# Tuning a minibinder against an HMA domain

The starting design is a 94-residue minibinder that lays a strand along the edge of the target's sheet and a helix against the target's helix. The target is an HMA domain-containing protein from fabids.

Target sequence: MKQKIVLGVQMNCQKCRRKALEVVAETDGVSFLGLEGENKEKVVVIGDGVDAAKLACRLRKKVGHTAIISVAPTDN

Starting design: QPNYANSPELVEVFLNMIEEMIKIAENGGSDKEIKKVIKKAKKKAKKVIKKNKIKASDFFFQGEDKVPKSLRKYYRKFVKDVVVSAYDEEQKAQ

Predicted structure:
């Protein structure tokens, strides 16, 4: 079953957003990637077997402050 | 998948690339040959993204379940490069 993970990421610059997309896109199991929010501060991930905590840690190290907003099952 | 932005052309690029690199691996092909397939697929994906104005902020990846574990590194690199290319293209329009 796939999960939808929403992460709030501090991405104040174009380089930061680009890096966040790189980190998520190279993560095994990810089948969907989206940026949401008025300032595109939320990263939406759908995938199977994606470790939300590990992904958040990678984003914190490579991009900026990251919080897990939600993790929920999804059919998409 | 209802509400997900899709481009049938881009899905086809993903699936064709996966099929080609599996065939190369099955026939004893080299890392260099697989990278060549991926380079071609990246060029095609870039054209499709520009043509259809596909955004990095709403991006579906297809076919990872069809990719053998030994080839997943090539698939993920391809996906990363395509998403980044879409983002870079989107920023040029700003």
């Amino acid at each position: 079953m796939k999960q939808k993970i929403v992460l709030g990421v501090q991405m104040n610059c174009q380089k930061c957003r680009r890096k966040a997309l790189e980190v998520v896109a190279e993560t095994d199991g990810v089948s969907f990637l989206g940026l949401e929010g008025e300032n595109k501060e939320k990263v939406v991930v759908i995938g199977d077997g994606v470790d939300a905590a590990k992904l958040a840690c990678r984003l914190r190290k490579k991009v900026g402050h990251t919080a897990i907003i939600s993790v929920a099952p999804t059919d998409n | 998948q209802p509400n997900y932005a899709n481009s049938p052309e881009l899905v086809e690029v993903f699936l064709n690339m996966i099929e080609e690199m599996i065939k190369i691996a099955e026939n004893g092909g080299s890392d260099k040959e697989i990278k060549k397939v991926i380079k071609k697929a990246k060029k095609k994906a870039k054209k499709v993204i520009k043509k259809n104005k596909i955004k990095a902020s709403d991006f579906f990846f297809q076919g990872e379940d069809k990719v053998p574990k030994s080839l997943r590194k090539y698939y993920r690199k391809f996906v990363k490069d395509v998403v980044v290319s879409a983002y870079d293209e989107e920023q040029k329009a700003q």

Binder Ser57, Phe59 and Phe61 pair their backbones with target Leu35, Leu33 and Ser31. The binder's third helix runs from the loop around target Asp28, past target Glu26 and Glu22, to target Arg18 and Gln14. All structures and effects here are predictions, untested by experiment.

Each candidate is built on the current lead, initially the starting design. Residues belong to the binder unless marked as the target's.

## 1. Glu64→Asn

Loop residue Glu64 hydrogen-bonds to the backbone of target Gly29, near the like-charged target Asp28. The candidate is predicted to perform like the current lead, which stays. Asn64 only grazes the target loop, while Arg76 gains a salt bridge to target Asp28. Charge relief may offset the lost hydrogen bond.

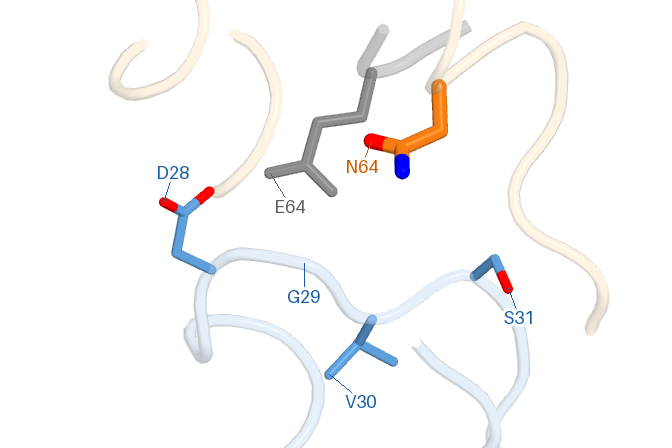
Glu64→Asn beside target Asp28 to Ser31, with the old side chain gray, the new one orange and target residues blue. Each close-up shows one of several predicted models, with close polar atoms joined by dashes; the text follows the consensus of the predictions, so the two can differ.

## 2. Val83→Leu + Tyr87→Gln

On the helix, Val83 touches target Ala25, and Tyr87 lies across target Gln14, Arg17, Arg18 and Leu21. Were the binder to take both mutations, the expected result would be a large loss of binding. No reliable binding mode emerges. Losing the broad ring is a plausible cause, though leucine could also crowd the interface.

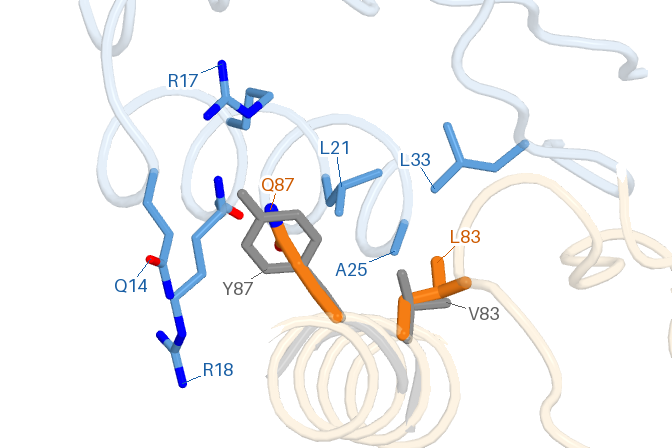
Val83→Leu + Tyr87→Gln laid onto the earlier pose, near target Gln14, Arg18, Leu21 and Ala25.

## 3. Arg76→Phe

Helix residue Arg76 rests against target Glu26 to Asp28 and hydrogen-bonds to the backbones of target Thr27 and Val30. Following this mutation, predicted binding is far weaker. The binder cannot be placed with confidence, probably because phenylalanine offers this acidic loop neither a donor nor a positive charge.

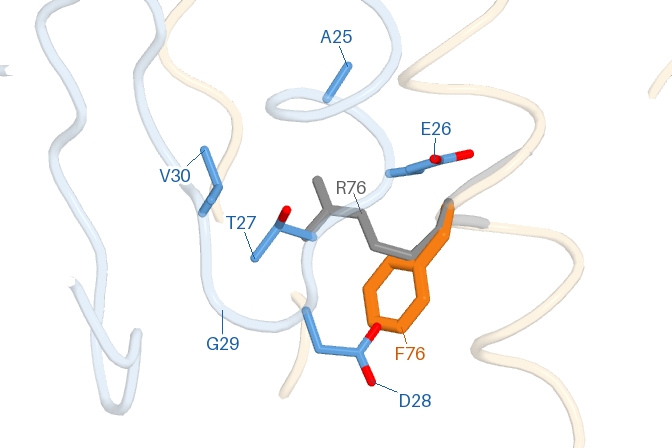
Arg76→Phe laid onto the earlier pose, beside target Ala25 to Val30.

## 4. Arg76→Gly + Val84→Arg

Arg76 holds the target loop, while Val84 sits against target Arg18 and Glu22. The computed effect is strongly unfavorable, and the docking is uncertain. Glycine cannot make the side-chain bonds and may loosen the helix, while Arg84 might repel target Arg18.

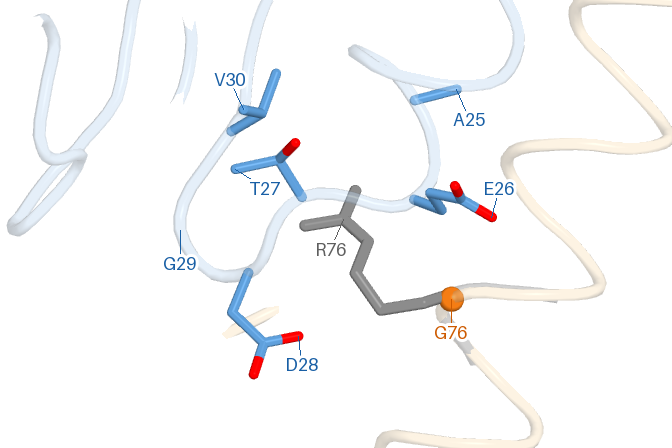
Arg76→Gly laid onto the earlier pose, beside target Ala25 to Val30.

## 5. Glu64→Asp

This shortens the acid that contacts target Gly29. The prediction is affinity-neutral, so the starting design remains the lead. Asp64 keeps both the backbone hydrogen bond and the like charge near target Asp28, which likely explains the tie.

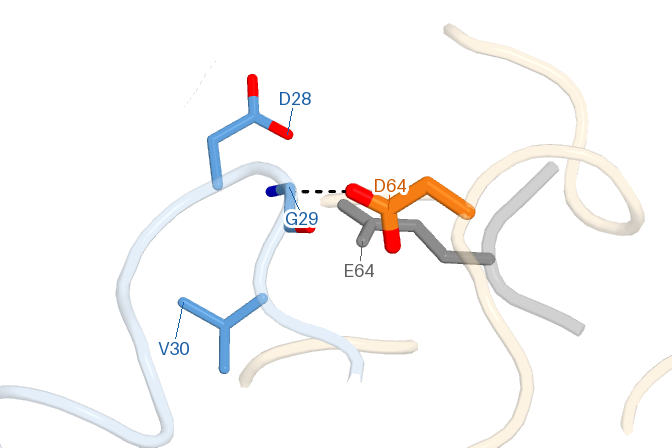
Glu64→Asp beside target Asp28, Gly29 and Val30.

## 6. Glu64→Tyr + Arg76→His

Both original residues bond to the backbone around target Asp28. The candidate is predicted to outperform the current lead and replaces it.

Tyr64 hydrogen-bonds to target Asp28 and keeps the bond to target Gly29. His76 bonds to the backbone of target Ala25, and Arg72 gains a salt bridge to target Asp28. Trading a repelling acid for a donor seems the likeliest benefit, although the mutations arrive together.

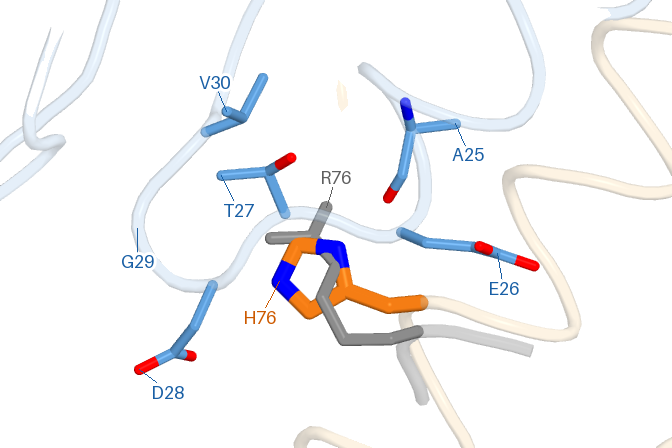
Arg76→His beside target Ala25 to Val30.

## 7. Pro2→Ser + His76→Arg

Pro2, in the N-terminal loop, has no lasting target contact, while His76 meets target Ala25, Glu26 and Asp28. Adopting both would leave modelled binding about the same, so neither is kept. Ser2 brushes target Asn76, and Arg76 takes over the salt bridge from Arg72. Either polar residue apparently serves at 76, which points toward Tyr64 as the source of the preceding gain.

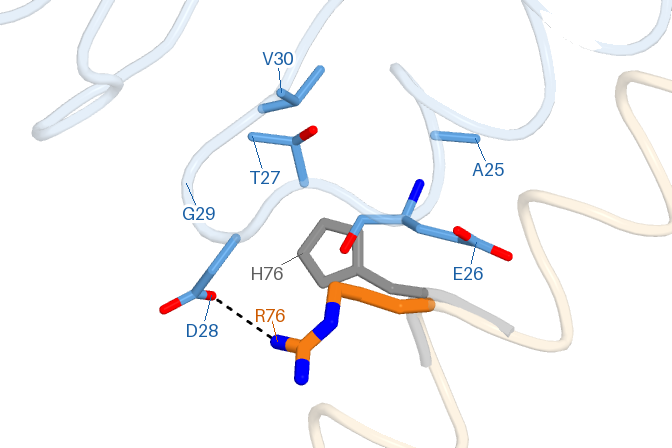
His76→Arg beside target Ala25 to Val30.

## 8. Asp58→Asn

Strand residue Asp58 lies against target Phe32. With this mutation the binder is predicted to bind more strongly, and it becomes the lead. Asn58 touches the same ring, and a neutral amide probably costs less to shield from water than a carboxylate. Contacts also shift elsewhere, with Val79 reaching target Ala25 and Arg72 losing its salt bridge.

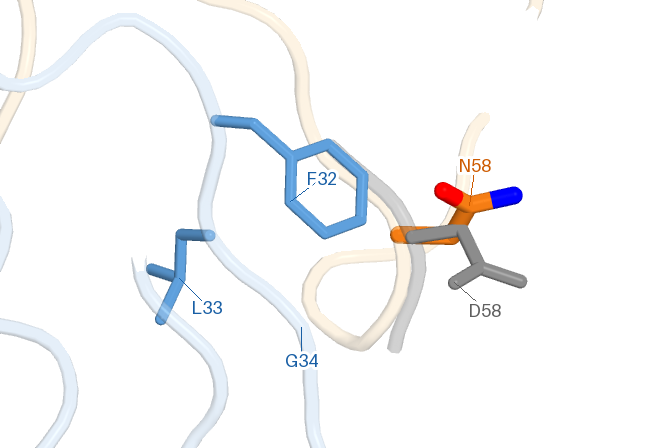
Asp58→Asn beside target Phe32, Leu33 and Gly34.

## 9. Lys80→Glu

Helix residue Lys80 contacts target Glu22 and forms a salt bridge with target Glu26. The predicted effect of reversing its charge is highly unfavorable. Glu80 sits close to both acids, so repulsion in place of attraction is the natural explanation.

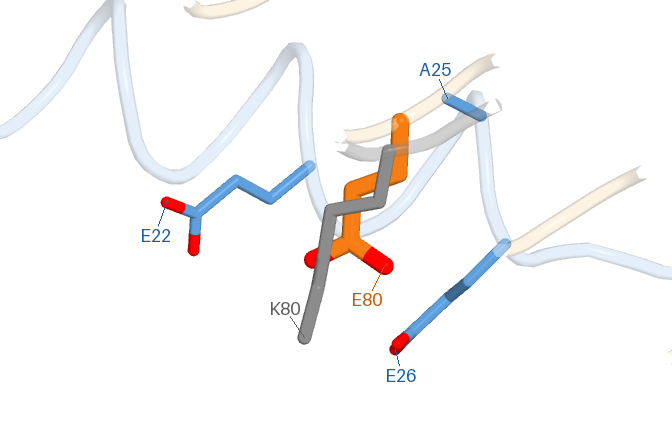
Lys80→Glu beside target Glu22, Ala25 and Glu26.

## 10. Ser57→Asn + Tyr64→Glu

Ser57, just before the strand, pairs with target Leu35, and Tyr64 bonds to target Asp28. The pair is computed to reduce affinity. Asn57 preserves serine's contacts, whereas Glu64 returns a negative charge to the acidic loop, making it the stronger suspect.

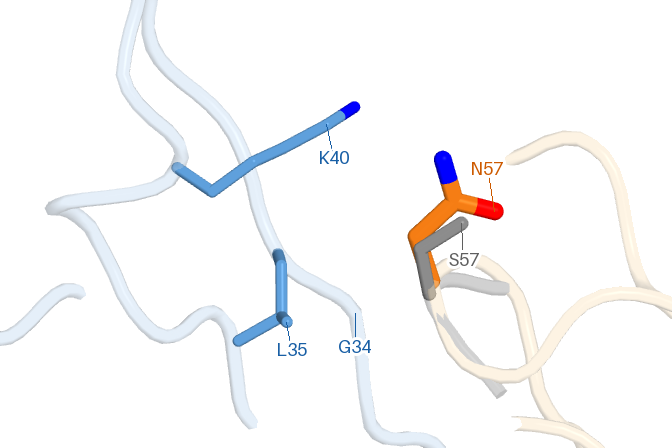
Ser57→Asn beside target Gly34, Leu35 and Lys40.

## 11. Arg72→His + Asp88→Gln

Early in the helix, Arg72 now only skims target Asp28. Near the far end, Asp88 forms a salt bridge with target Arg18. The candidate is predicted to fall far below the current lead. His72 gains a hydrogen bond to target Asp28, but Gln88 scarcely reaches target Arg18. The lost charge pair may outweigh the new bond, though either mutation could contribute.

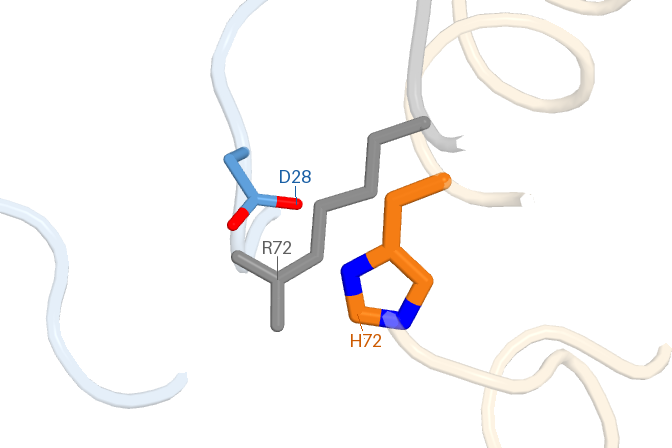
Arg72→His beside target Asp28.

## 12. Asp88→Ala

Here only the partner of target Arg18 changes. Were the binder to take alanine, a loss of binding would be expected. Ala88 makes no lasting contact, and Tyr87 loses its hydrogen bond to the backbone of target Gln14. The salt bridge appears to steady this end of the helix.

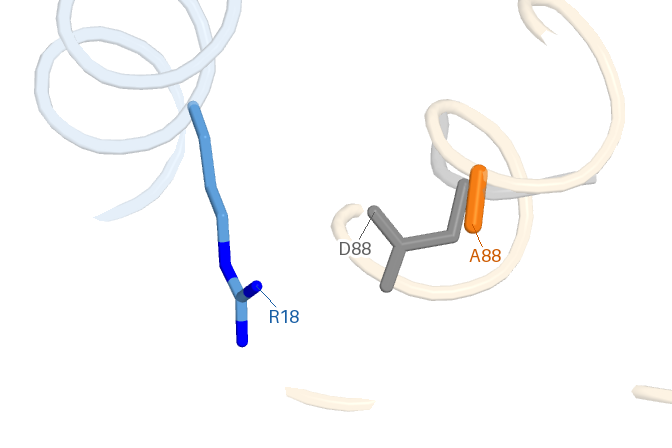
Asp88→Ala beside target Arg18.

## 13. Ser57→Asn + Asp88→Glu

Ser57 contacts target Leu35, and Asp88 pairs with target Arg18. Following these mutations, modelled binding is weaker. The backbone bond and salt bridge both survive, but Tyr64 and His76 lose their hydrogen bonds to target Asp28. Contacts at the mutated sites do not clearly explain the drop.

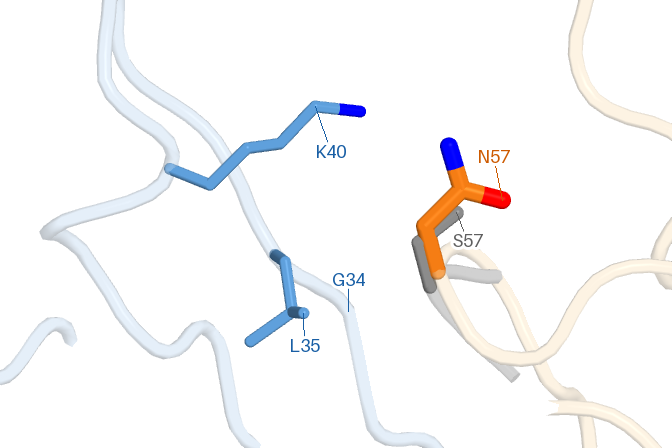
Ser57→Asn near target Gly34, Leu35 and Lys40.

## 14. Val79→Met + Tyr87→Leu

Helix residue Val79 touches target Ala25, while Tyr87 spans target Gln14 to Leu21. The computed effect is strongly unfavorable. Met79 makes only glancing contact, and Leu87 retains just target Arg18. As in candidate 2, removing the ring is the likely problem, but neither candidate isolates it.

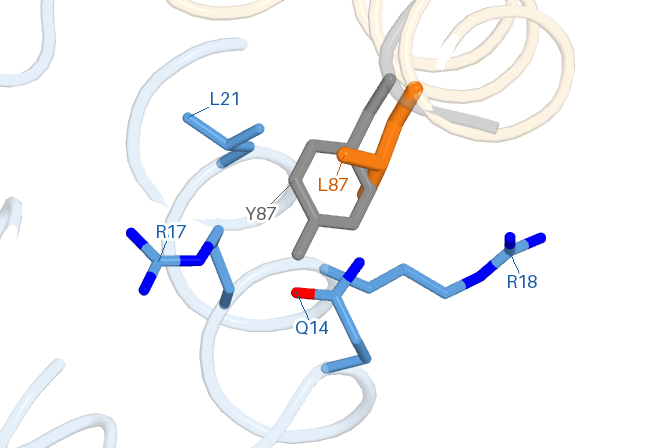
Tyr87→Leu beside target Gln14, Arg17, Arg18 and Leu21.

## 15. Phe59→Ile + Tyr64→Lys

Phe59 pairs its backbone with target Leu33, and Tyr64 contacts target Asp28 and Gly29. The prediction is sharply affinity-reducing. Positions 57 to 59 all lose their hold, and Lys64 lies against target Val30 and Ser31 without forming a salt bridge. The strand seems to peel away, though which mutation drives this is unclear.

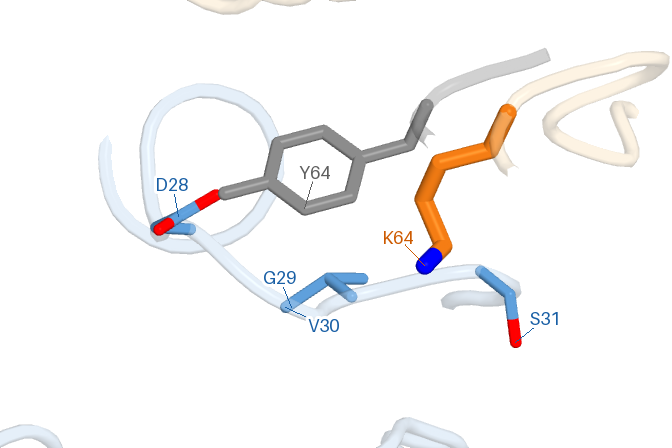
Tyr64→Lys beside target Asp28 to Ser31.

## 16. Phe61→Asp + Tyr87→Trp

Just past the strand, Phe61 nestles among target Ala25, Val30, Ser31 and Leu33, while Tyr87 covers the target helix. The candidate is predicted to underperform the current lead. Asp61 keeps only target Ser31. Trp87 retains tyrosine's coverage and adds target Leu35, but lacks the hydrogen bond. Uncovering the hydrophobic patch by position 61 probably costs more than the larger ring recovers.

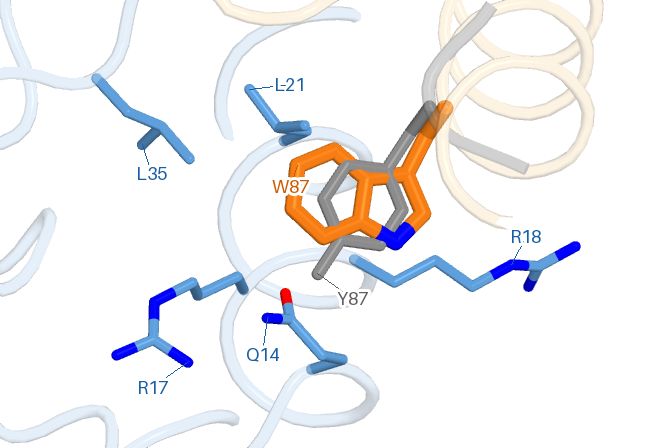
Tyr87→Trp beside target Gln14, Arg17, Arg18, Leu21 and Leu35.

## 17. Ser57→Gly + Asn58→Tyr

Ser57 pairs with target Leu35, and Asn58 rests on target Phe32. Taking both mutations would improve predicted binding, so this candidate becomes the lead.

Gly57 keeps the backbone bond, and Tyr58 lies against target Phe32. Phe61 now touches that ring too, and Phe59 settles against target Leu33. Aromatic contact plausibly drives the gain, although glycine's flexibility may also help seat the strand.

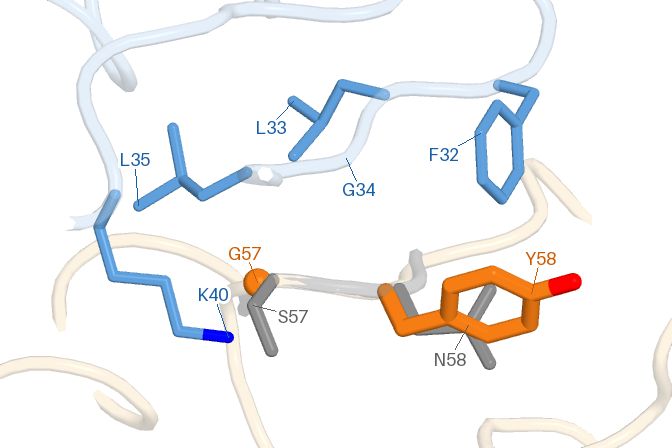
Ser57→Gly + Asn58→Tyr beside target Phe32 to Leu35 and Lys40.

## What the predictions favor

Candidate 17 is the best overall, with a confidently modelled interface and far better predicted binding than the start. It carries Ser57→Gly + Asp58→Tyr + Glu64→Tyr + Arg76→His.

Final design: QPNYANSPELVEVFLNMIEEMIKIAENGGSDKEIKKVIKKAKKKAKKVIKKNKIKAGYFFFQGYDKVPKSLRKYYHKFVKDVVVSAYDEEQKAQ

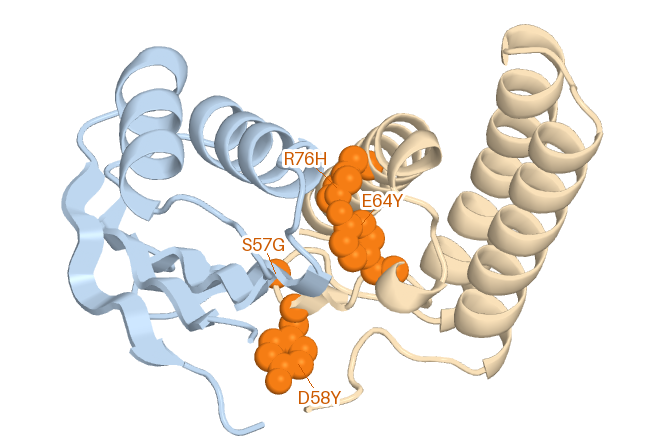
The final complex, with the target pale blue, the binder pale orange and side chains that differ from the start as orange spheres.

Along the sheet edge, the predictions favor backbone pairing through binder positions 57, 59 and 61, with phenylalanine retained at 59 and 61. Position 58 does best with a neutral, perhaps aromatic, side chain against target Phe32. Around target Asp28, hydrogen-bond donors fit well: tyrosine at 64 and histidine or arginine at 76.

Along the helix, the predictions favor complementary charges, with Lys80 facing target Glu22 and Glu26 and Asp88 facing target Arg18, plus a broad ring at 87. They disfavor acids at 58, 64 and 80, phenylalanine at 76, and losing the charge at 88. Paired mutations also argue, less directly, against an acid at 61, glycine at 76 and smaller nonaromatic residues at 87.